# Redesigning a minibinder for a Gordonia sortase

The target is a sortase family protein from Gordonia.

Target sequence: MATEAAAPVELTARGGRAHVDPVATDAGGALIPPTSVARLGWWVDSALPGSGRGTVVITGHIDDSTQGTGFAARFAGMRPGERVTVTTAGGGPVDYRITRVDETDKASGEGSGGLPVAELNRQDGVETLALVTCGGPFIGPPLGYRDNIIAWATRA

Starting binder: MRRRRLSDEELLAIAQEAYEEYIRELEARGYSPEEARRIADYYSEAIFGSPILRKVLEKVRRR

Modelled complex:
Amino acid sequence: MATEAAAPVELTARGGRAHVDPVATDAGGALIPPTSVARLGWWVDSALPGSGRGTVVITGHIDDSTQGTGFAARFAGMRPGERVTVTTAGGGPVDYRITRVDETDKASGEGSGGLPVAELNRQDGVETLALVTCGGPFIGPPLGYRDNIIAWATRA
Amino acid sequence: MRRRRLSDEELLAIAQEAYEEYIRELEARGYSPEEARRIADYYSEAIFGSPILRKVLEKVRRR
């Protein structure tokens, strides 16, 4: 009874649920989470949950000065072994367990800084979930939060 | 040799420089100062691919 791979529509974790919208890079290659801090965005060029391969990338805002705390604020506190469930348009839940949470300043990283873009773009290998948001100290515009946070998970 | 991790103060200064450069580029393309600032602030929300972050990374590489 394999789960059919399909676009995510909802994510459940840490006692909450959030709708997941498709998000795409703009013409310049920038990826921005949905405006609502209560929602998450699935990077449409990333892997499908349930496909059995590649990195599924889901993003969200940690907070907003007007809206308050976002769903993605949960990502920094996740611990290895925690369950994350992605509900897909294809009907079945896809379950993941957190393996680690990384926090990296935006000015670091090999050649590209910030984020491990090669791993986020990976279309093969073990199906992996990457939950991405900002973190660390708020250092003001224009970077906002100094760091990026990625909570990594594999299929349960 | 790996470079040492930048202090918050150093990173903020680089980011402010990149932000002002991007705003000046937008103004040169015909945007008003208010419009340019709004566009630059919009890209501050990007997870990756921000033109401002790209400028930051270029400046960091040069240090």

Every structure and binding effect described here is a computed estimate that only experiments could confirm.

## Leu11Phe

What happens when Leu11, in the binder's first helix, becomes phenylalanine? Predicted binding is about level with the reference, meaning the best design so far, here the starting binder. Leucine rests against the target's Ala107, Ile139 and Leu143, and the larger ring also reaches Lys106 and Arg146. The patch seems to have room for an aromatic group without rewarding it, and Leu11 stays.

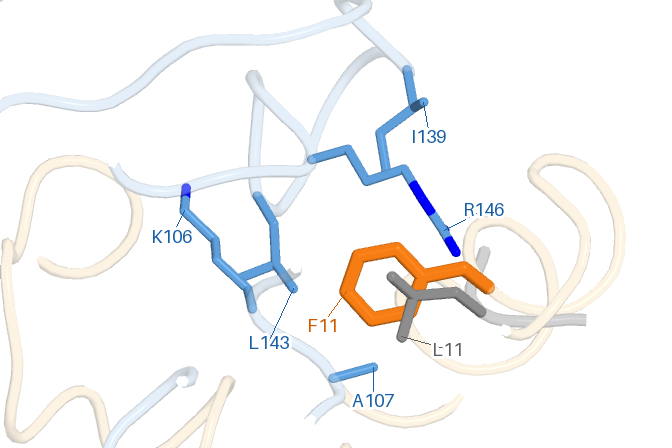
Leu11Phe, with the old side chain in gray, the new one in orange, and target residues Lys106, Ala107, Ile139, Leu143 and Arg146 in blue. In every panel, a dashed line is a polar contact in that particular model; some don't hold up in repeat predictions, and the text doesn't count them.

## Phe48Asp

How does aspartate fare in place of Phe48, in the loop after the binder's second helix? This candidate is a poorer predicted binder and is dropped. Phe48 nestles among the target's Thr25, Leu31, Trp43 and Leu115, with a backbone hydrogen bond to Leu31. With aspartate, the binder cannot be placed reliably. A short, charged side chain probably suits this largely nonpolar pocket badly.

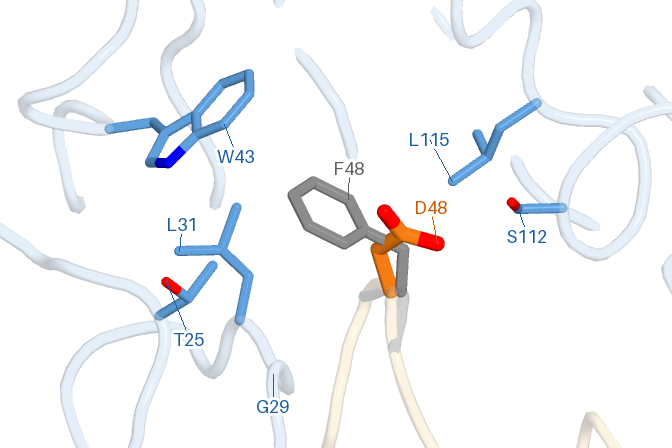
Phe48Asp among target residues Thr25, Leu31, Trp43 and Leu115.

## Leu11Arg

What if the binder's Leu11 becomes arginine? The change is predicted to diminish binding, so the reference stands. No dependable bound structure emerges to compare with leucine's contacts at the target's Ala107, Ile139 and Leu143. Pressing a positive charge into that greasy patch, near the target's Arg146, is a plausible cause.

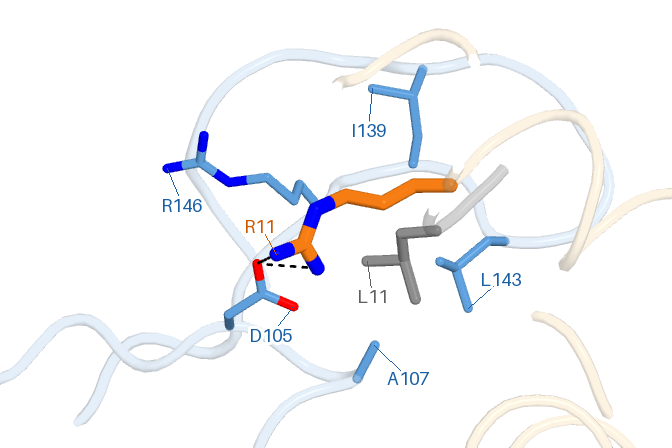
Leu11Arg beside target residues Ala107, Ile139, Leu143 and Arg146.

## Arg5Tyr

Does it matter if Arg5, in the binder's opening loop, becomes tyrosine? Expected affinity hardly moves, and arginine is retained. Arg5 lies close to the target's similarly charged Arg146, whereas tyrosine finds no lasting contact. Any repulsion relieved by the swap appears to count for little.

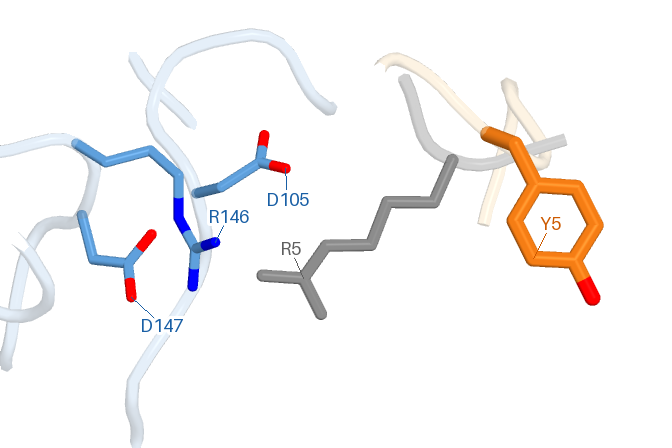
Arg5Tyr near target residues Asp105, Arg146 and Asp147.

## Leu11Thr/Tyr19Phe/Ser50Val/Leu53Ala

What comes of combining Leu11Thr and Tyr19Phe in the binder's first helix, Ser50Val in the Phe48 loop, and Leu53Ala in the third helix? The result is a large predicted loss, and none is kept.

In the reference, Leu11 covers the target's Ile139 patch and Tyr19 leans on its Pro142. Ser50 only grazes target Ala30, as Leu53 does Lys106 and Leu143. The candidate's position on the target is uncertain. Shrinking both leucines may remove useful nonpolar surface, but no single change can be blamed.

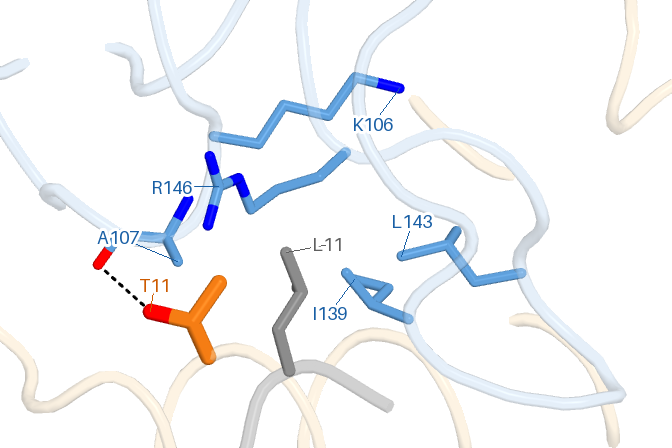
Leu11Thr with target residues Ala107, Ile139, Leu143 and Arg146.

## Arg5Ala/Leu11Ile/Ser50Arg/Leu57Lys

How does the binder respond to Arg5Ala/Leu11Ile/Ser50Arg/Leu57Lys? This set is expected to reduce affinity sharply and is discarded.

It alters residues that sit by the target's Arg146, Ile139, Ala30 and Ala107, respectively, and leaves no trustworthy picture of the new contacts. Lysine puts charge where the third helix made a nonpolar contact, and isoleucine branches differently from leucine. Either could hurt, though their effects cannot be separated from the rest.

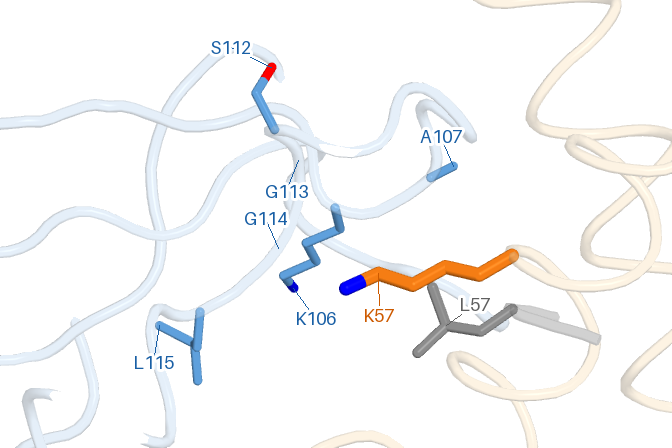
Leu57Lys near target residues Lys106, Ala107, Ser112 and Gly113.

## Gln16Arg

What does arginine do in place of Gln16, in the binder's first helix? It is predicted to boost binding, and this candidate becomes the reference.

Glutamine just brushes the target's Pro142, and arginine only skims Pro141 and Pro142. The new interactions appear elsewhere: the binder's Arg5 and Leu11 settle against target Arg146, and the backbone of binder Leu6 hydrogen bonds to it. The benefit may therefore be indirect, since the local contacts do not explain it.

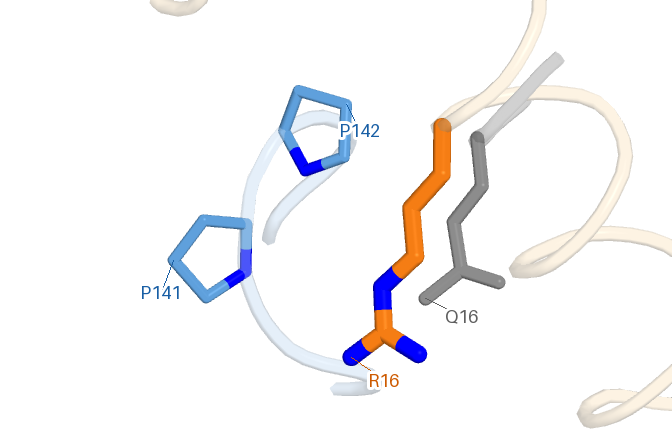
Gln16Arg alongside target residues Pro141 and Pro142.

## Val60Ile

Does changing Val60 to isoleucine, late in the binder's third helix, make a difference? Predicted binding is essentially unchanged, so valine stays. The extra carbon turns a glancing touch on the target's Ala107 into real packing, but binder Arg61 loses its hydrogen bond to the backbone of target Gly109. These effects may cancel.

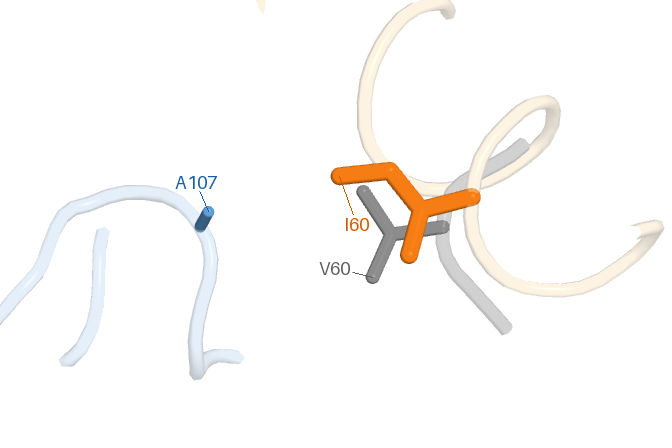
Val60Ile next to target residue Ala107.

## Val60Met

And methionine in place of Val60? This change is predicted to destabilize the complex and is not adopted.

Like isoleucine, methionine sits more snugly on target Ala107 while the bond from binder Arg61 to Gly109 disappears. Here, however, the binder's Arg5 and Leu6 also lose their hold on target Arg146, although its Ala15 gains contact with Leu143. The longer side chain may nudge the whole binder out of position.

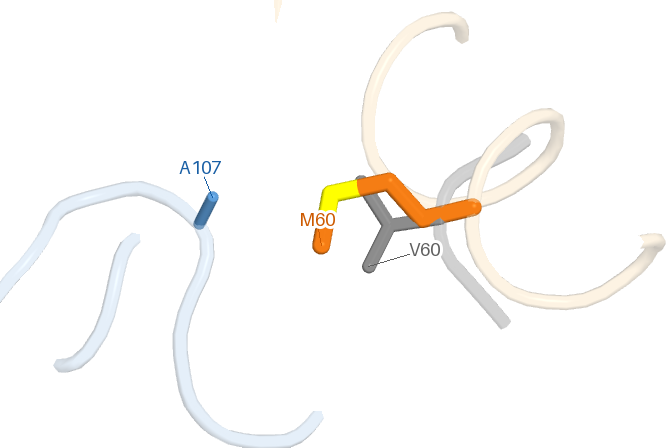
Val60Met next to target residue Ala107.

## Glu45Gln

What follows when Glu45Gln removes a negative charge from the binder's second helix? The candidate is about as good a predicted binder as the reference, which stays in place. Glutamine still lies against the target's His61 but lacks glutamate's hydrogen bond to it. Contacts from binder Leu53 to target Gly113 and binder Arg61 to target Gly109 also lapse. None of the lost interactions seems essential.

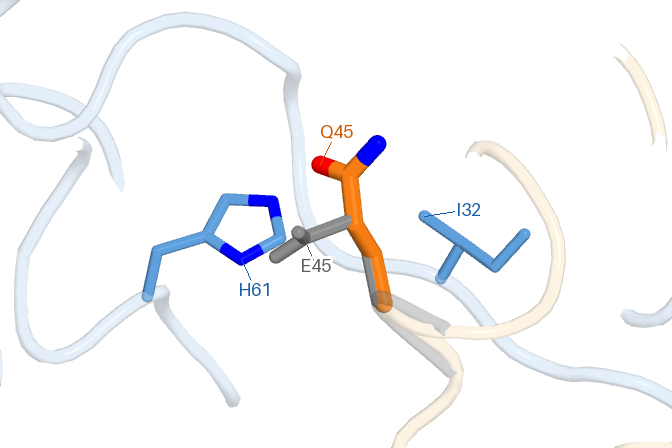
Glu45Gln with target residues Ile32 and His61.

## Leu11Phe/Glu45Gln/Leu57Glu/Val60Ile

How do Leu11Phe, Glu45Gln and Val60Ile behave together with Leu57Glu? The combination is expected to enhance affinity, and all four join Arg16 in the new reference.

Phe11 adds contact with the target's Lys106, Gln45 rests on His61 without the hydrogen bond, and Ile60 fits against Ala107. Binder position 57 leaves Ala107 and hydrogen bonds to the backbone of target Gly113, which binder Leu53 releases. The binder's Leu6, Ala15 and Ser44 gain packing too.

Three of these changes were neutral alone, which makes Leu57Glu a tempting explanation. It was never tried by itself, though, and the changes may depend on one another.

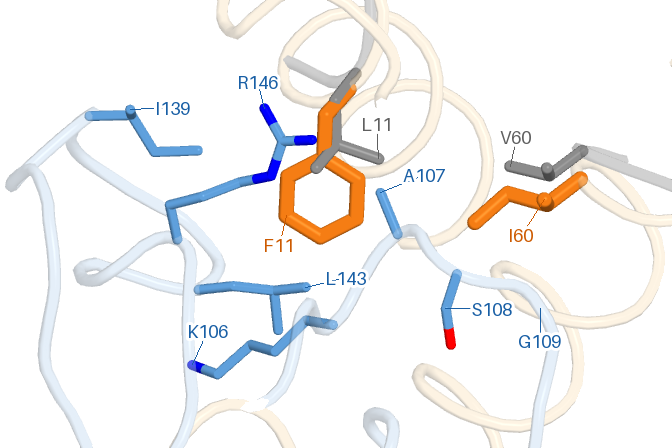
Leu11Phe and Val60Ile with target residues Lys106, Ala107, Ile139, Leu143 and Arg146.

## Glu57Ala

What if the binder's new Glu57 is trimmed to alanine? This brings a predicted gain, and Ala57 enters the reference.

The hydrogen bond to target Gly113 gives way to packing against Glu110. The binder's Gly49 forms a backbone-to-backbone hydrogen bond with target Gly111, its Leu53 meets the same glycine, and its Phe48 reaches Val117, while Leu6 and Ser44 give up their recent packing. A small, neutral side chain probably lets this glycine-rich target loop draw closer, and it avoids placing a negative charge near Glu110.

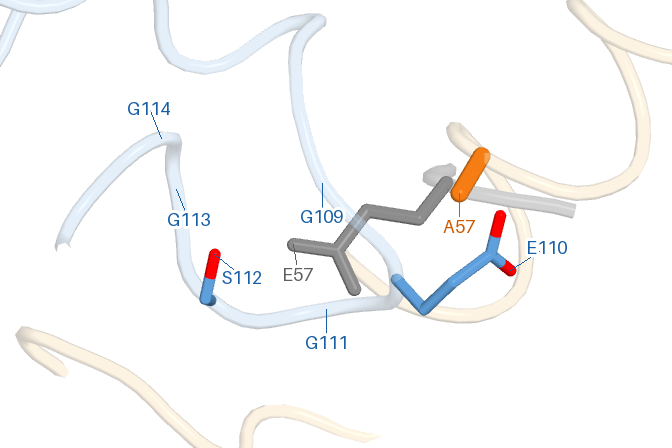
Glu57Ala beside the target loop from Gly109 to Gly114.

## Asp8Glu

How does lengthening Asp8 to glutamate, in the binder's first helix, play out? It is predicted to diminish binding greatly, so aspartate remains.

Both acids touch the target's Pro137 and Ile139, but only aspartate forms a salt bridge with Arg146. The binder also loses Arg5's salt bridge to target Asp147 and Leu6's backbone bond to Arg146, while its Ser44 gains a hydrogen bond to Pro142. With the charge unchanged, geometry is the likely problem: one extra carbon can misalign a polar network.

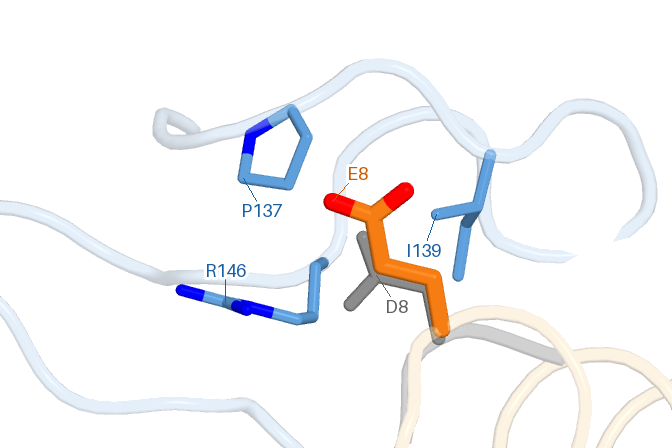
Asp8Glu with target residues Pro137, Ile139 and Arg146.

## Leu6Val

What about valine for Leu6, in the binder's opening loop? This candidate is a far poorer predicted binder and is set aside.

Leu6's backbone hydrogen bond to target Arg146 vanishes, and valine makes no persistent contact. Neighboring Arg5 loses its packing on Arg146 and its salt bridge to target Asp147, though binder Ser44 regains contact with Pro142. Valine branches right beside the backbone and may disfavor the loop shape these interactions need.

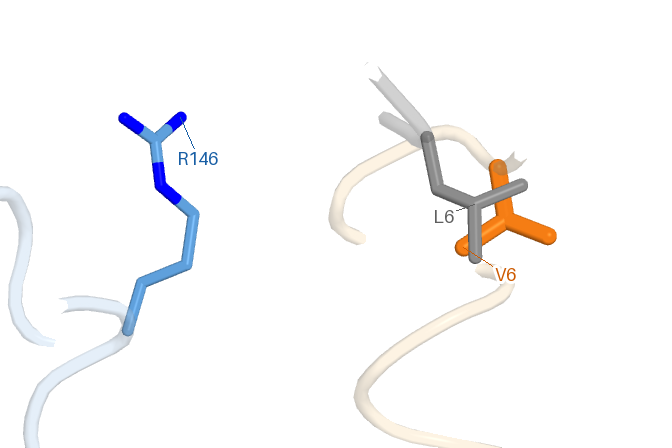
Leu6Val near target residue Arg146.

## Phe48Asp with Ala57 in place

How does Phe48Asp fare in the current reference? The predicted loss is large, and phenylalanine is kept.

Aspartate preserves the backbone bond to target Leu31 and hydrogen bonds to Ser112, but forfeits the ring's packing against Thr25, Leu31, Trp43, Ser112, Leu115 and Val117. Binder Gly49's bond to Gly111, Arg61's salt bridge to Glu110 and Arg5's packing on Arg146 also go. New contacts from the binder's Ser7, Ser44 and Ile47 apparently cannot make up for vacating a hydrophobic pocket.

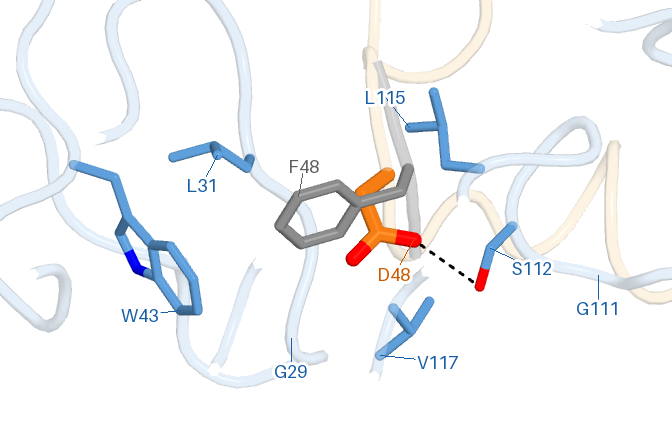
Phe48Asp among target residues Leu31, Trp43, Ser112, Leu115 and Val117.

## Leu53Met

What happens when Leu53, in the binder's third helix, becomes methionine? The change is expected to reduce affinity, leaving the reference as it is. Leucine lies against target Gly111, whereas methionine turns to Lys106 and Leu143. Binder Gly49 loses its bond to Gly111, and Phe48 parts from the target's Ser112 and Val117. Leucine may help hold that target loop against the binder.

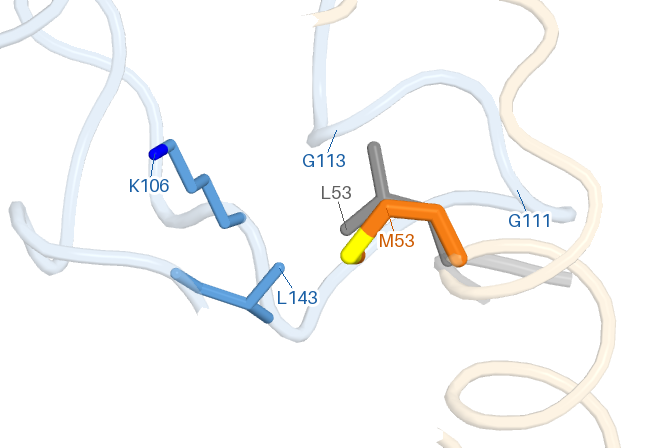
Leu53Met with target residues Lys106, Gly111, Gly113 and Leu143.

## Leu11Phe/Gln16Arg/Glu45Gln/Leu57Ala/Val60Ile

The best design overall is the Glu57Ala candidate, which differs from the start by these five changes. It is a far better predicted binder than the starting design, with a confidently modelled interface.

Final binder: MRRRRLSDEEFLAIAREAYEEYIRELEARGYSPEEARRIADYYSQAIFGSPILRKVAEKIRRR

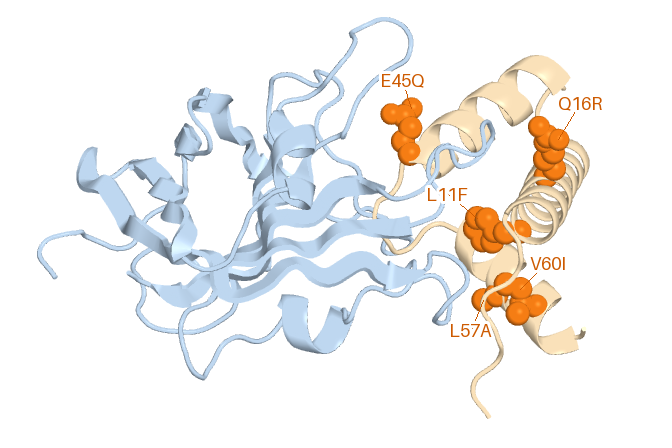
The final complex, with the target in pale blue, the binder in pale orange and the side chains that differ from the start as orange spheres.

## What this target wants from a binder

The predictions favor a large hydrophobic side chain, here phenylalanine, at binder position 48, filling the pocket around the target's Leu31, Trp43 and Leu115. Nearby, the binder's Ile47 and Phe48 make backbone bonds to Leu31, and its Tyr43 hydrogen bonds to target Asp26. A second nonpolar patch, the target's Ala107, Ile139 and Leu143, accepts leucine or phenylalanine at binder position 11.

Around the target's Arg146, the predictions reward precise geometry, with aspartate at binder position 8 and leucine at 6. Arginine at 16 helps, perhaps indirectly. Along the target's glycine-rich loop, they favor leucine at binder position 53 and alanine over glutamate at 57. Position 45 accepts glutamate or glutamine, and 60 valine or isoleucine.

The changes they disfavor put charge into the nonpolar sites, as Asp48 and Arg11 do, or longer methionine side chains at 53 or 60. Seemingly mild swaps near the target's Arg146 also deserve caution, since Asp8Glu and Leu6Val each bring a large predicted loss.